Editing a nanobody against a DUF739 family protein

The target, a DUF739 family protein: MSFDYSKLLGRIIEKYGSQQEFAKAMSLSEKILSEKLNSKAYWKQKDIDKAVELLDIDREKIGIYFFNKKVQKV

The starting nanobody, numbered sequentially along its chain: QVQLQESGGGLVQAGGSLRLSCTASGRSLSGWHMGWFRQAPGKEREFVATVSASGGSPDYADSVKGRFTISRDNAKNTVYLQMNSLKPEDTAVYYCAAYNIPPDDGGRGQTYWGQGTQVTVSS

Backbone model:
Amino acid sequence: MSFDYSKLLGRIIEKYGSQQEFAKAMSLSEKILSEKLNSKAYWKQKDIDKAVELLDIDREKIGIYFFNKKVQKV
Amino acid sequence: QVQLQESGGGLVQAGGSLRLSCTASGRSLSGWHMGWFRQAPGKEREFVATVSASGGSPDYADSVKGRFTISRDNAKNTVYLQMNSLKPEDTAVYYCAAYNIPPDDGGRGQTYWGQGTQVTVSS
């Protein structure tokens, strides 16, 4: 299952200026953040919770940032 | 190395229009997201608009929907922001940014920023 993280990435750039700075704030390696953004690793519930706090995302908007499915997967 | 060059900023009366351009040099940014962000004095940087690498539906901040239009020309390595019905609240330095989701071959996500262009909207 693949998700489209384009909006999340835009929010990351808005708030932190780069993916590297956001990875640092998340206490994640850049490799692990890259894997999550490429749908090669899962976002655990605790990772989503921390990201939402760090990025100041309303809880009602979690779906558009983390659960935006890519179209026509099969 | 990649350089982003903004142009088109200036002073305009409320209700007016401006068109910003941002041209990348150093490499093709086909396959990258490109967008506009802005920062007013004493405020945090604010997302304005982005257009995805694939040219899918653009995304806009609520404060500019219906007034601003983002577009890109991959042949010219350029992204544009058409700003209509400008308001004093739109006054800021506007920054172009290019960024990608990291490639699968072990690369890192990259973000490039332009130097900014001033937009001032007088009442």

All structures and binding effects here are model predictions, not experimental findings.

The first step put phenylalanine in place of Tyr99, glycine in place of Pro102 and serine in place of Pro103, all in the binder's CDR3 loop. Think of these as neutral for predicted binding. Phe99 still lay against the target's Leu9 and Ile13, while Gly102 gave up proline's packing and backbone hydrogen bond. New packing by the binder's His33 and Ile101 may have compensated. The starting design remained the reference, the best design so far.

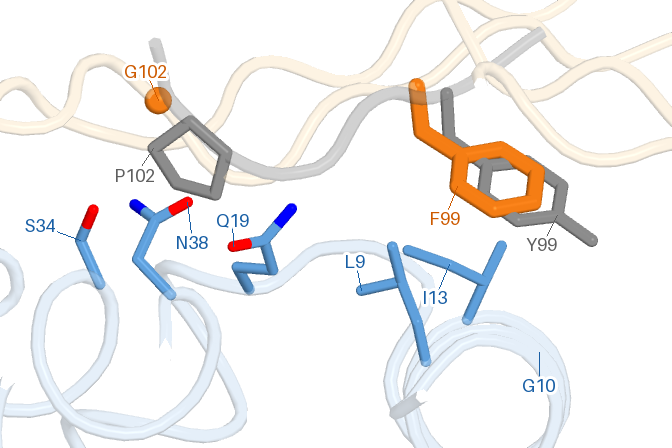
Phe99 and Gly102 near the target's Leu9, Ile13, Ser34 and Asn38, with old side chains gray, new ones orange and target residues blue. The close-ups each come from a single predicted structure, whose polar contacts are dashed; the text goes by what most predictions agree on, which may be fewer bonds.

Next came tryptophan in place of Asp104, methionine in place of Arg108, tyrosine in place of Gly109 and leucine in place of Thr111. Together they severely impaired predicted binding, leaving no reliable model of the complex. Asp104 and Arg108 had formed salt bridges with the target's Lys40 and Glu30, which neither replacement could make, but the cause remained uncertain.

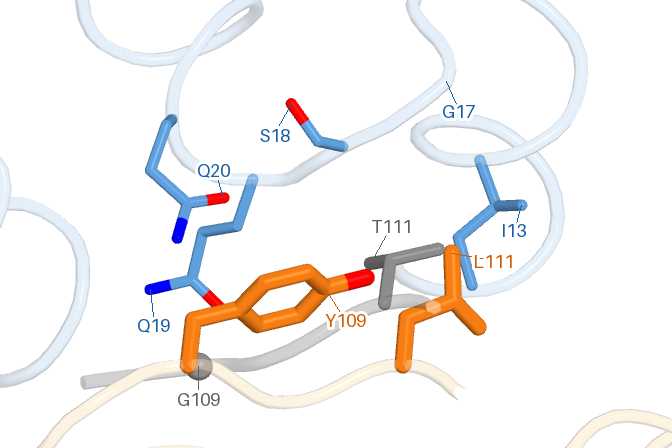
Tyrosine in place of Gly109 and leucine in place of Thr111, with the target's Ile13, Gln19 and Gln20.

Step three combined threonine in place of Ile101 with glycine in place of Pro102 and serine in place of Pro103. The computed result was an improvement, and this became the reference. Isoleucine had only grazed the target, whereas Thr101 packed against its Leu37 and hydrogen-bonded to its Ser34 and Asn38. A small, partly polar side chain seemed to suit this mixed surface, though it may have needed the more flexible loop left by removing both prolines.

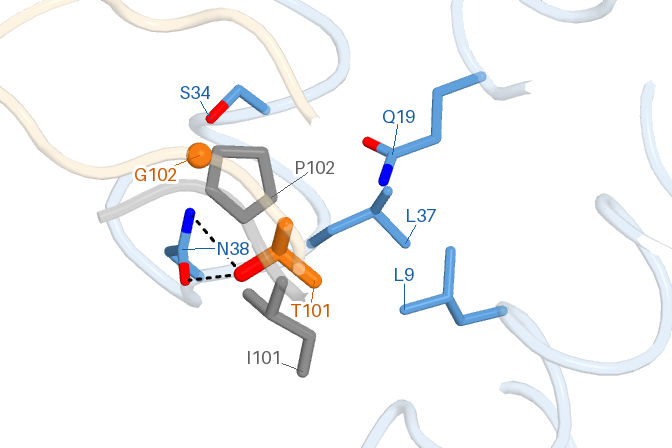
Thr101 and Gly102 beside the target's Ser34, Leu37 and Asn38.

With asparagine in place of Asp59 in CDR2 and alanine in place of Gly109, predicted engagement of the target stayed about level. Asn59 lost the salt bridge to the target's Lys7, while alanine's methyl group settled against its Gln19. Gains and losses may have cancelled, and the reference stood.

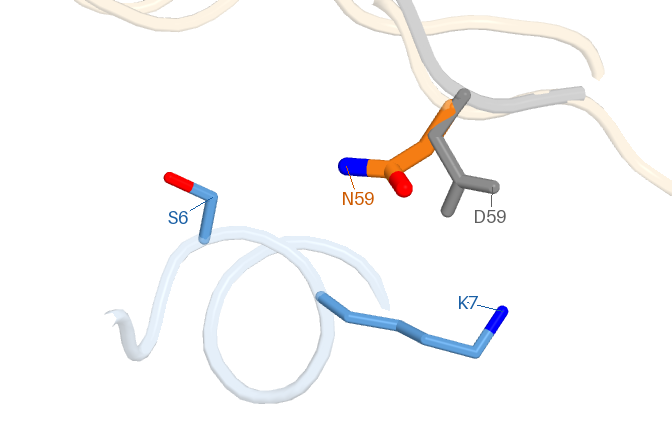
Asparagine in place of Asp59, near the target's Ser6 and Lys7.

Step five tried methionine in place of Ser52, threonine in place of Tyr99, tyrosine in place of Arg108 and asparagine in place of Gly109. Think of this set as a large downgrade to predicted binding. No trustworthy complex emerged to explain it, although removing the ring that had covered the target's Leu9 and Ile13 was one plausible cost.

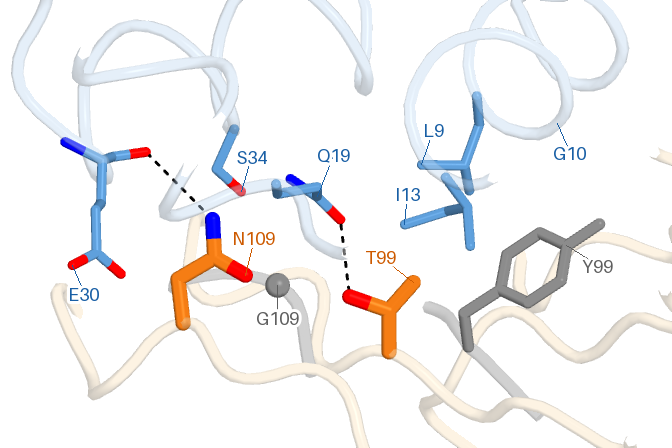
Thr99 and Asn109 with the target's Leu9, Ile13, Gln19 and Glu30.

When introduced together, glutamine in place of Ser52, phenylalanine in place of Tyr99, serine in place of Gly102 and glutamine in place of Gly109 impaired modelled binding. Yet Gln52 made new hydrogen bonds to the target's Asp4 and Ser6, and Gln109 to its Gln19. The binder's Arg108 did slip off the target's Glu30, but that had also happened harmlessly in step four, so the contacts left the decline unexplained.

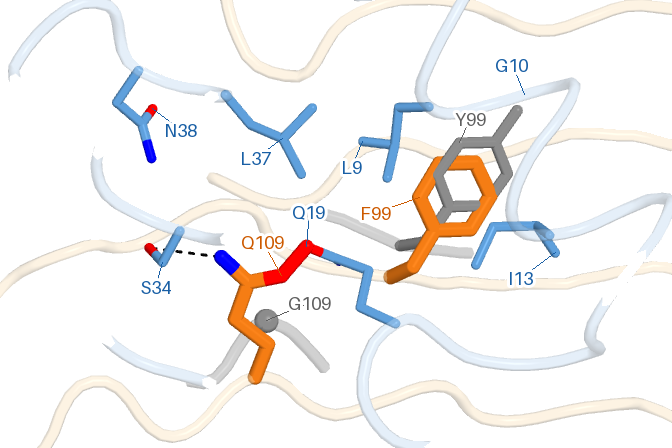
Phe99 and Gln109 near the target's Leu9, Ile13, Gln19 and Ser34.

Step seven paired threonine in place of Tyr99 with valine in place of Asp104, and was predicted to fall behind the reference. Thr99 hydrogen-bonded to the target's Gln19 but no longer reached its Ile13. Asp104 had by then only brushed the target's Lys40, so lost hydrophobic cover at position 99 seemed the likelier cause.

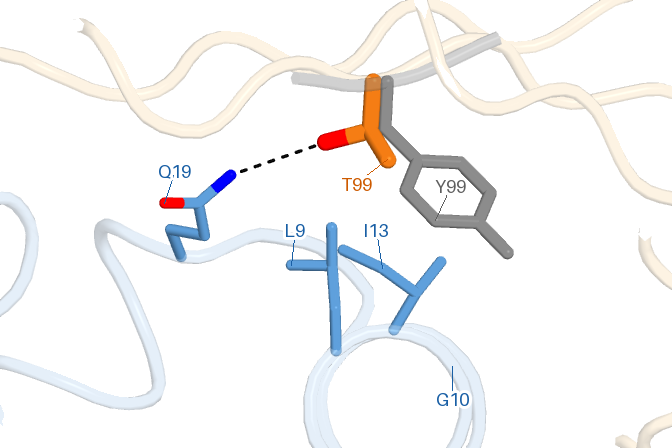
Threonine in place of Tyr99, with the target's Leu9, Ile13 and Gln19.

The next variant carried leucine in place of Pro58, asparagine in place of Asp59, phenylalanine in place of Tyr99 and alanine in place of Gly109. Its predicted engagement strengthened, making it the reference. Asn59 traded the salt bridge for a hydrogen bond to the target's Ser6, Phe99 still covered Leu9 and Ile13, and Ala109 rested on Gln19. The binder's Ser57 also gained a hydrogen bond to the target's Asp4, and Arg108 a salt bridge to Glu30. Since Asn59 and Ala109 had been neutral as a pair, the gain apparently needed Leu58, Phe99 or both. Leu58 made no lasting contact but may have reshaped CDR2.

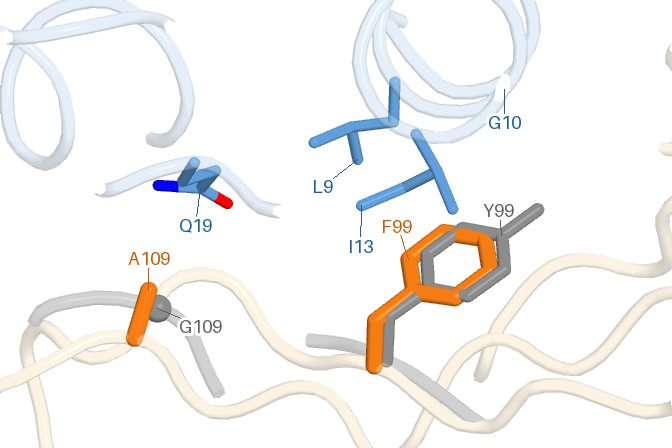
Phe99 and Ala109 beside the target's Leu9, Ile13 and Gln19.

Step nine tried arginine in place of Ser57 and aspartate in place of Asn59. Think of these as neutral in the prediction, so the reference stayed. Hydrogen bonds to the target's Asp4 and Ser6 disappeared, but Asp59 still leaned on its Lys7. Arginine made only glancing contacts, though its positive charge near Asp4 may have offset the losses.

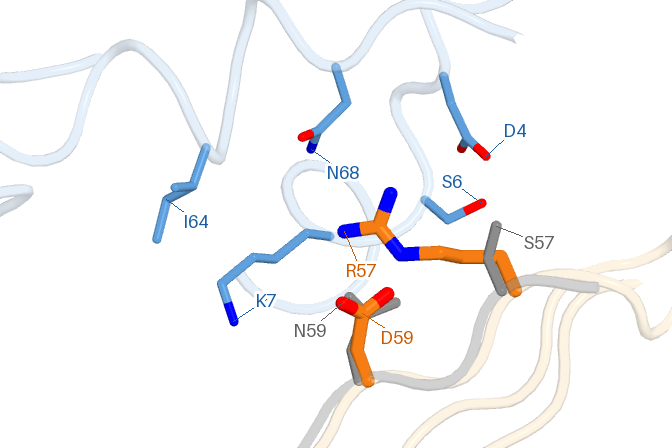
Arg57 and Asp59 near the target's Asp4, Ser6 and Lys7.

Introducing tryptophan in place of Phe99, leucine in place of Thr101 and glutamine in place of Gly102 weakened predicted binding. The larger ring found no new partners beyond the target's Leu9 and Ile13. Leu101 packed well but lost all of threonine's hydrogen bonds to the target's Ser34 and Asn38, a loss that Gln102's backbone bond to Ser34 probably could not cover.

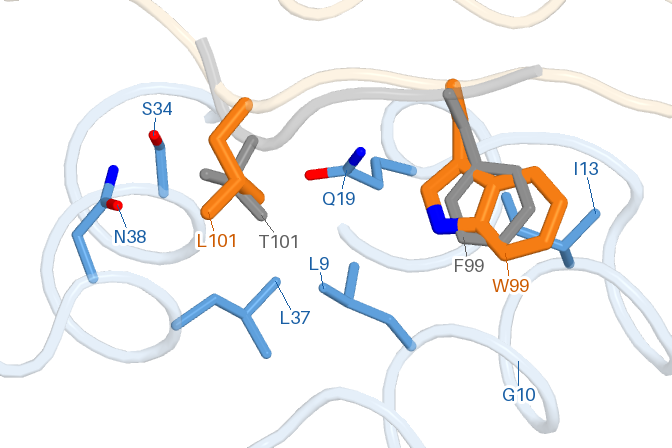
Leu101 and Trp99 with the target's Leu9, Ile13, Ser34 and Asn38.

Step eleven brought aspartate in place of Ser57, tryptophan in place of Phe99 and glutamate in place of Ala109. The computed verdict was a steep regression. Trp99 kept the usual packing, but Asp57 sat near the target's Asp4, where serine had made a hydrogen bond, and Glu109 approached its Glu30. Repulsion between negative charges was a likely contributor at both sites.

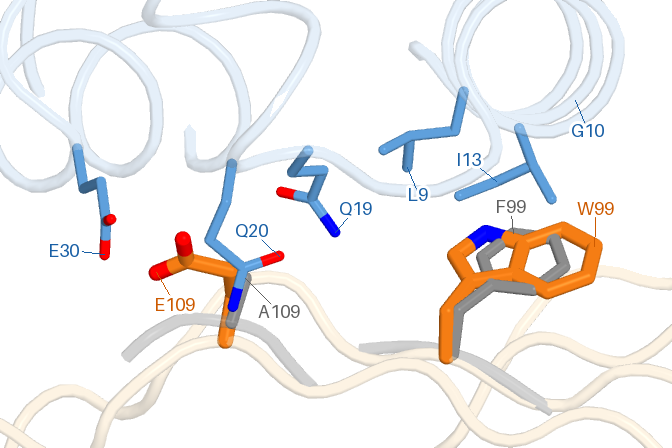
Trp99 and Glu109 near the target's Leu9, Ile13, Gln19 and Glu30.

With threonine in place of Ser52, glutamate in place of Ser57 and tyrosine in place of Arg108, modelled engagement waned. Position 52 stayed at the fringe, while Glu57 again put a negative charge beside the target's Asp4. Tyr108 lay against the target's Glu30 but lost arginine's salt bridge there and its hydrogen bond to Gln20. Either change in charge could have hurt.

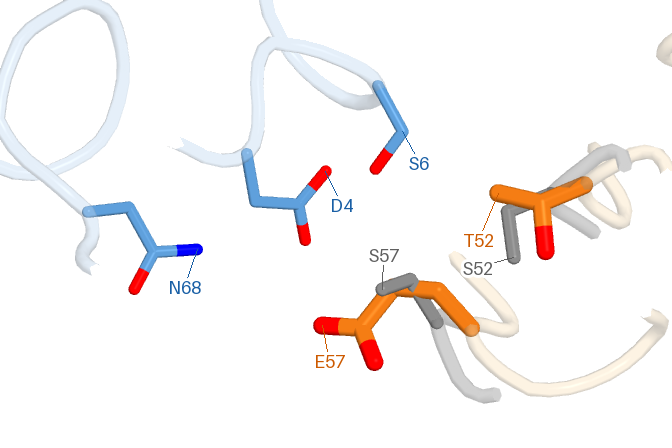
Glu57 and Thr52 with the target's Asp4, Ser6 and Asn68.

Step thirteen put tyrosine in place of Trp32 in CDR1 and serine in place of Thr50 in CDR2. Think of the pair as an upgrade to predicted binding, and it became the reference. Neither ring at position 32 steadily touched the target, and Ser50 merely grazed its Ser6, where threonine had also grazed Gly10. The contacts did not explain the gain.

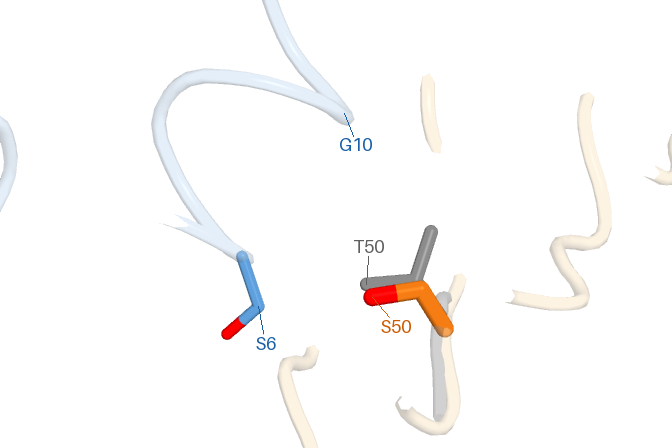
Serine in place of Thr50, near the target's Ser6 and Gly10.

Placed in this binder, leucine in place of Ser57, glutamine in place of Asn59 and histidine in place of Arg108 reduced predicted binding. Hydrogen bonds to the target's Asp4 and Ser6 and the salt bridge to its Glu30 all faded to slight contact. Leucine has no polar side-chain group, glutamine was perhaps too long, and histidine is shorter than arginine and mostly uncharged.

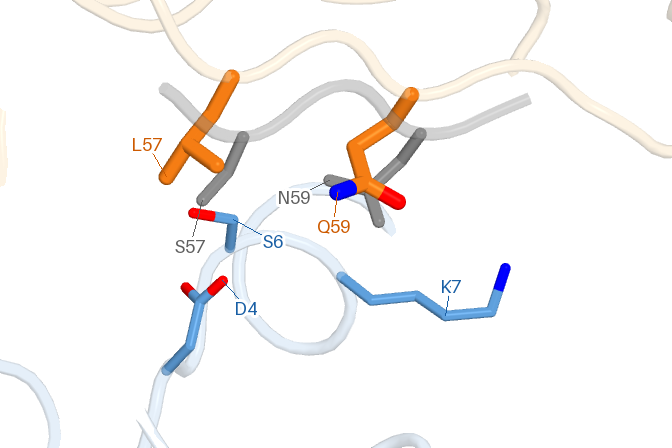
Gln59 and Leu57 beside the target's Asp4, Ser6 and Lys7.

Then came leucine in place of Asn59 and proline in place of Gly102, computed to be a major regression. Leu59 packed against the target's Ser6 and Lys7 without asparagine's hydrogen bond, and the binder's Ser57 let go of the target's Asp4. Pro102 made backbone bonds to the target's Ser34 and Asn38, but Thr101 lost its own to Ser34. A hydrophobic group on a polar patch, a stiffer loop or both may have been responsible.

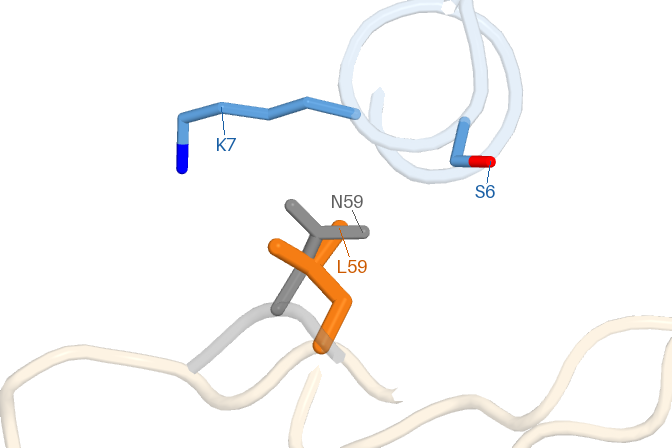
Leucine in place of Asn59, with the target's Ser6 and Lys7.

Given threonine in place of Asn59, methionine in place of Phe99 and leucine in place of Asp104, predicted engagement dropped sharply. Thr59 missed the hydrogen bond to the target's Ser6, and Leu104 lost aspartate's faint contact with its Lys40. Met99 still reached the target's Leu9 and Ile13, perhaps less snugly than a rigid ring. These modest changes did not fully account for so large a fall.

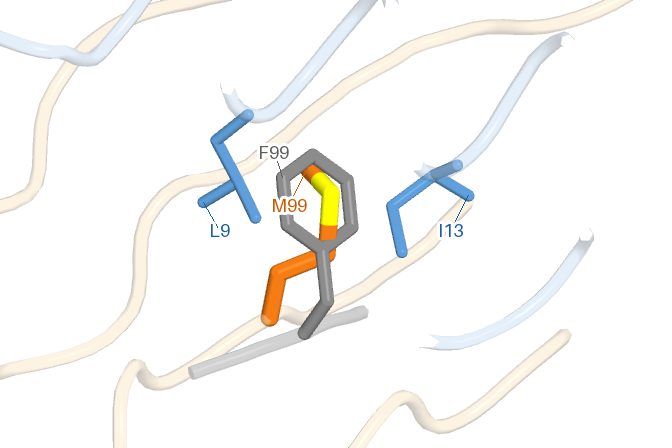
Methionine in place of Phe99, beside the target's Leu9 and Ile13.

Step seventeen used alanine in place of Ser57, proline in place of Asn59, leucine in place of Thr101 and isoleucine in place of Arg108. Think of this as a heavy downgrade to predicted binding. Hydrogen bonds to the target's Asp4, Ser6 and Asn38 vanished, along with the salt bridge to its Glu30. Nonpolar side chains evidently made poor substitutes across these polar sites.

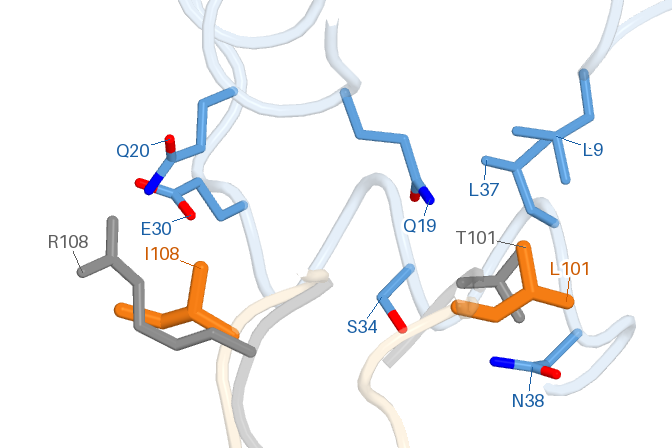
Leu101 and Ile108 near the target's Gln20, Glu30, Ser34 and Asn38.

The best design overall came from step thirteen and also carried the edits of steps three and eight. It had a confidently modelled interface and was predicted to bind far better than the start.

Its sequence: QVQLQESGGGLVQAGGSLRLSCTASGRSLSGYHMGWFRQAPGKEREFVASVSASGGSLNYADSVKGRFTISRDNAKNTVYLQMNSLKPEDTAVYYCAAFNTGSDDGGRAQTYWGQGTQVTVSS

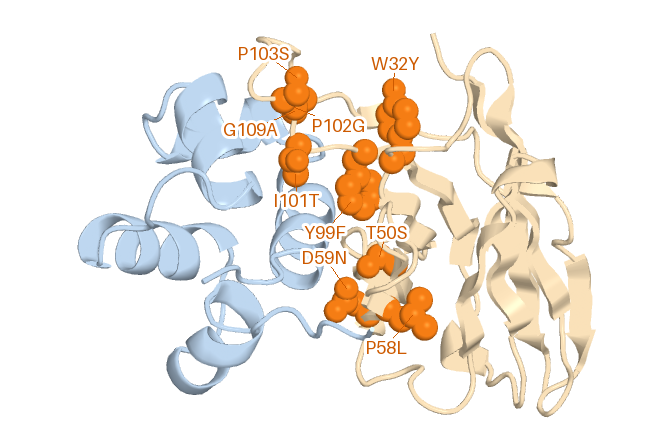
The whole final complex, with the target pale blue, the binder pale orange and side chains that differ from the start as orange spheres.

For this target, the predictions favor a hydrophobic center ringed by matched polar contacts. The center is the target's Leu9 and Ile13, covered by phenylalanine or tyrosine at binder position 99 with help from His33, Phe37 and Trp113. The framework's Arg45 and Phe47, never edited, hold the target's Glu14, and its Glu44 pairs with Lys15.

Around that center, they favor binder Thr101 and a flexible Gly102 against the target's Ser34, Leu37 and Asn38, Arg108 opposite Glu30, and a small Ala109 on Gln19. In CDR2, they favor Ser57 facing the target's Asp4 and Asn59 facing Ser6 and Lys7, with Arg57 and Asp59 tolerated as a pair. They disfavor negative charges near the target's Asp4 or Glu30, nonpolar replacements for these polar partners, and threonine, methionine or tryptophan at binder position 99. Because the edits always came in groups, each preference remains an inference.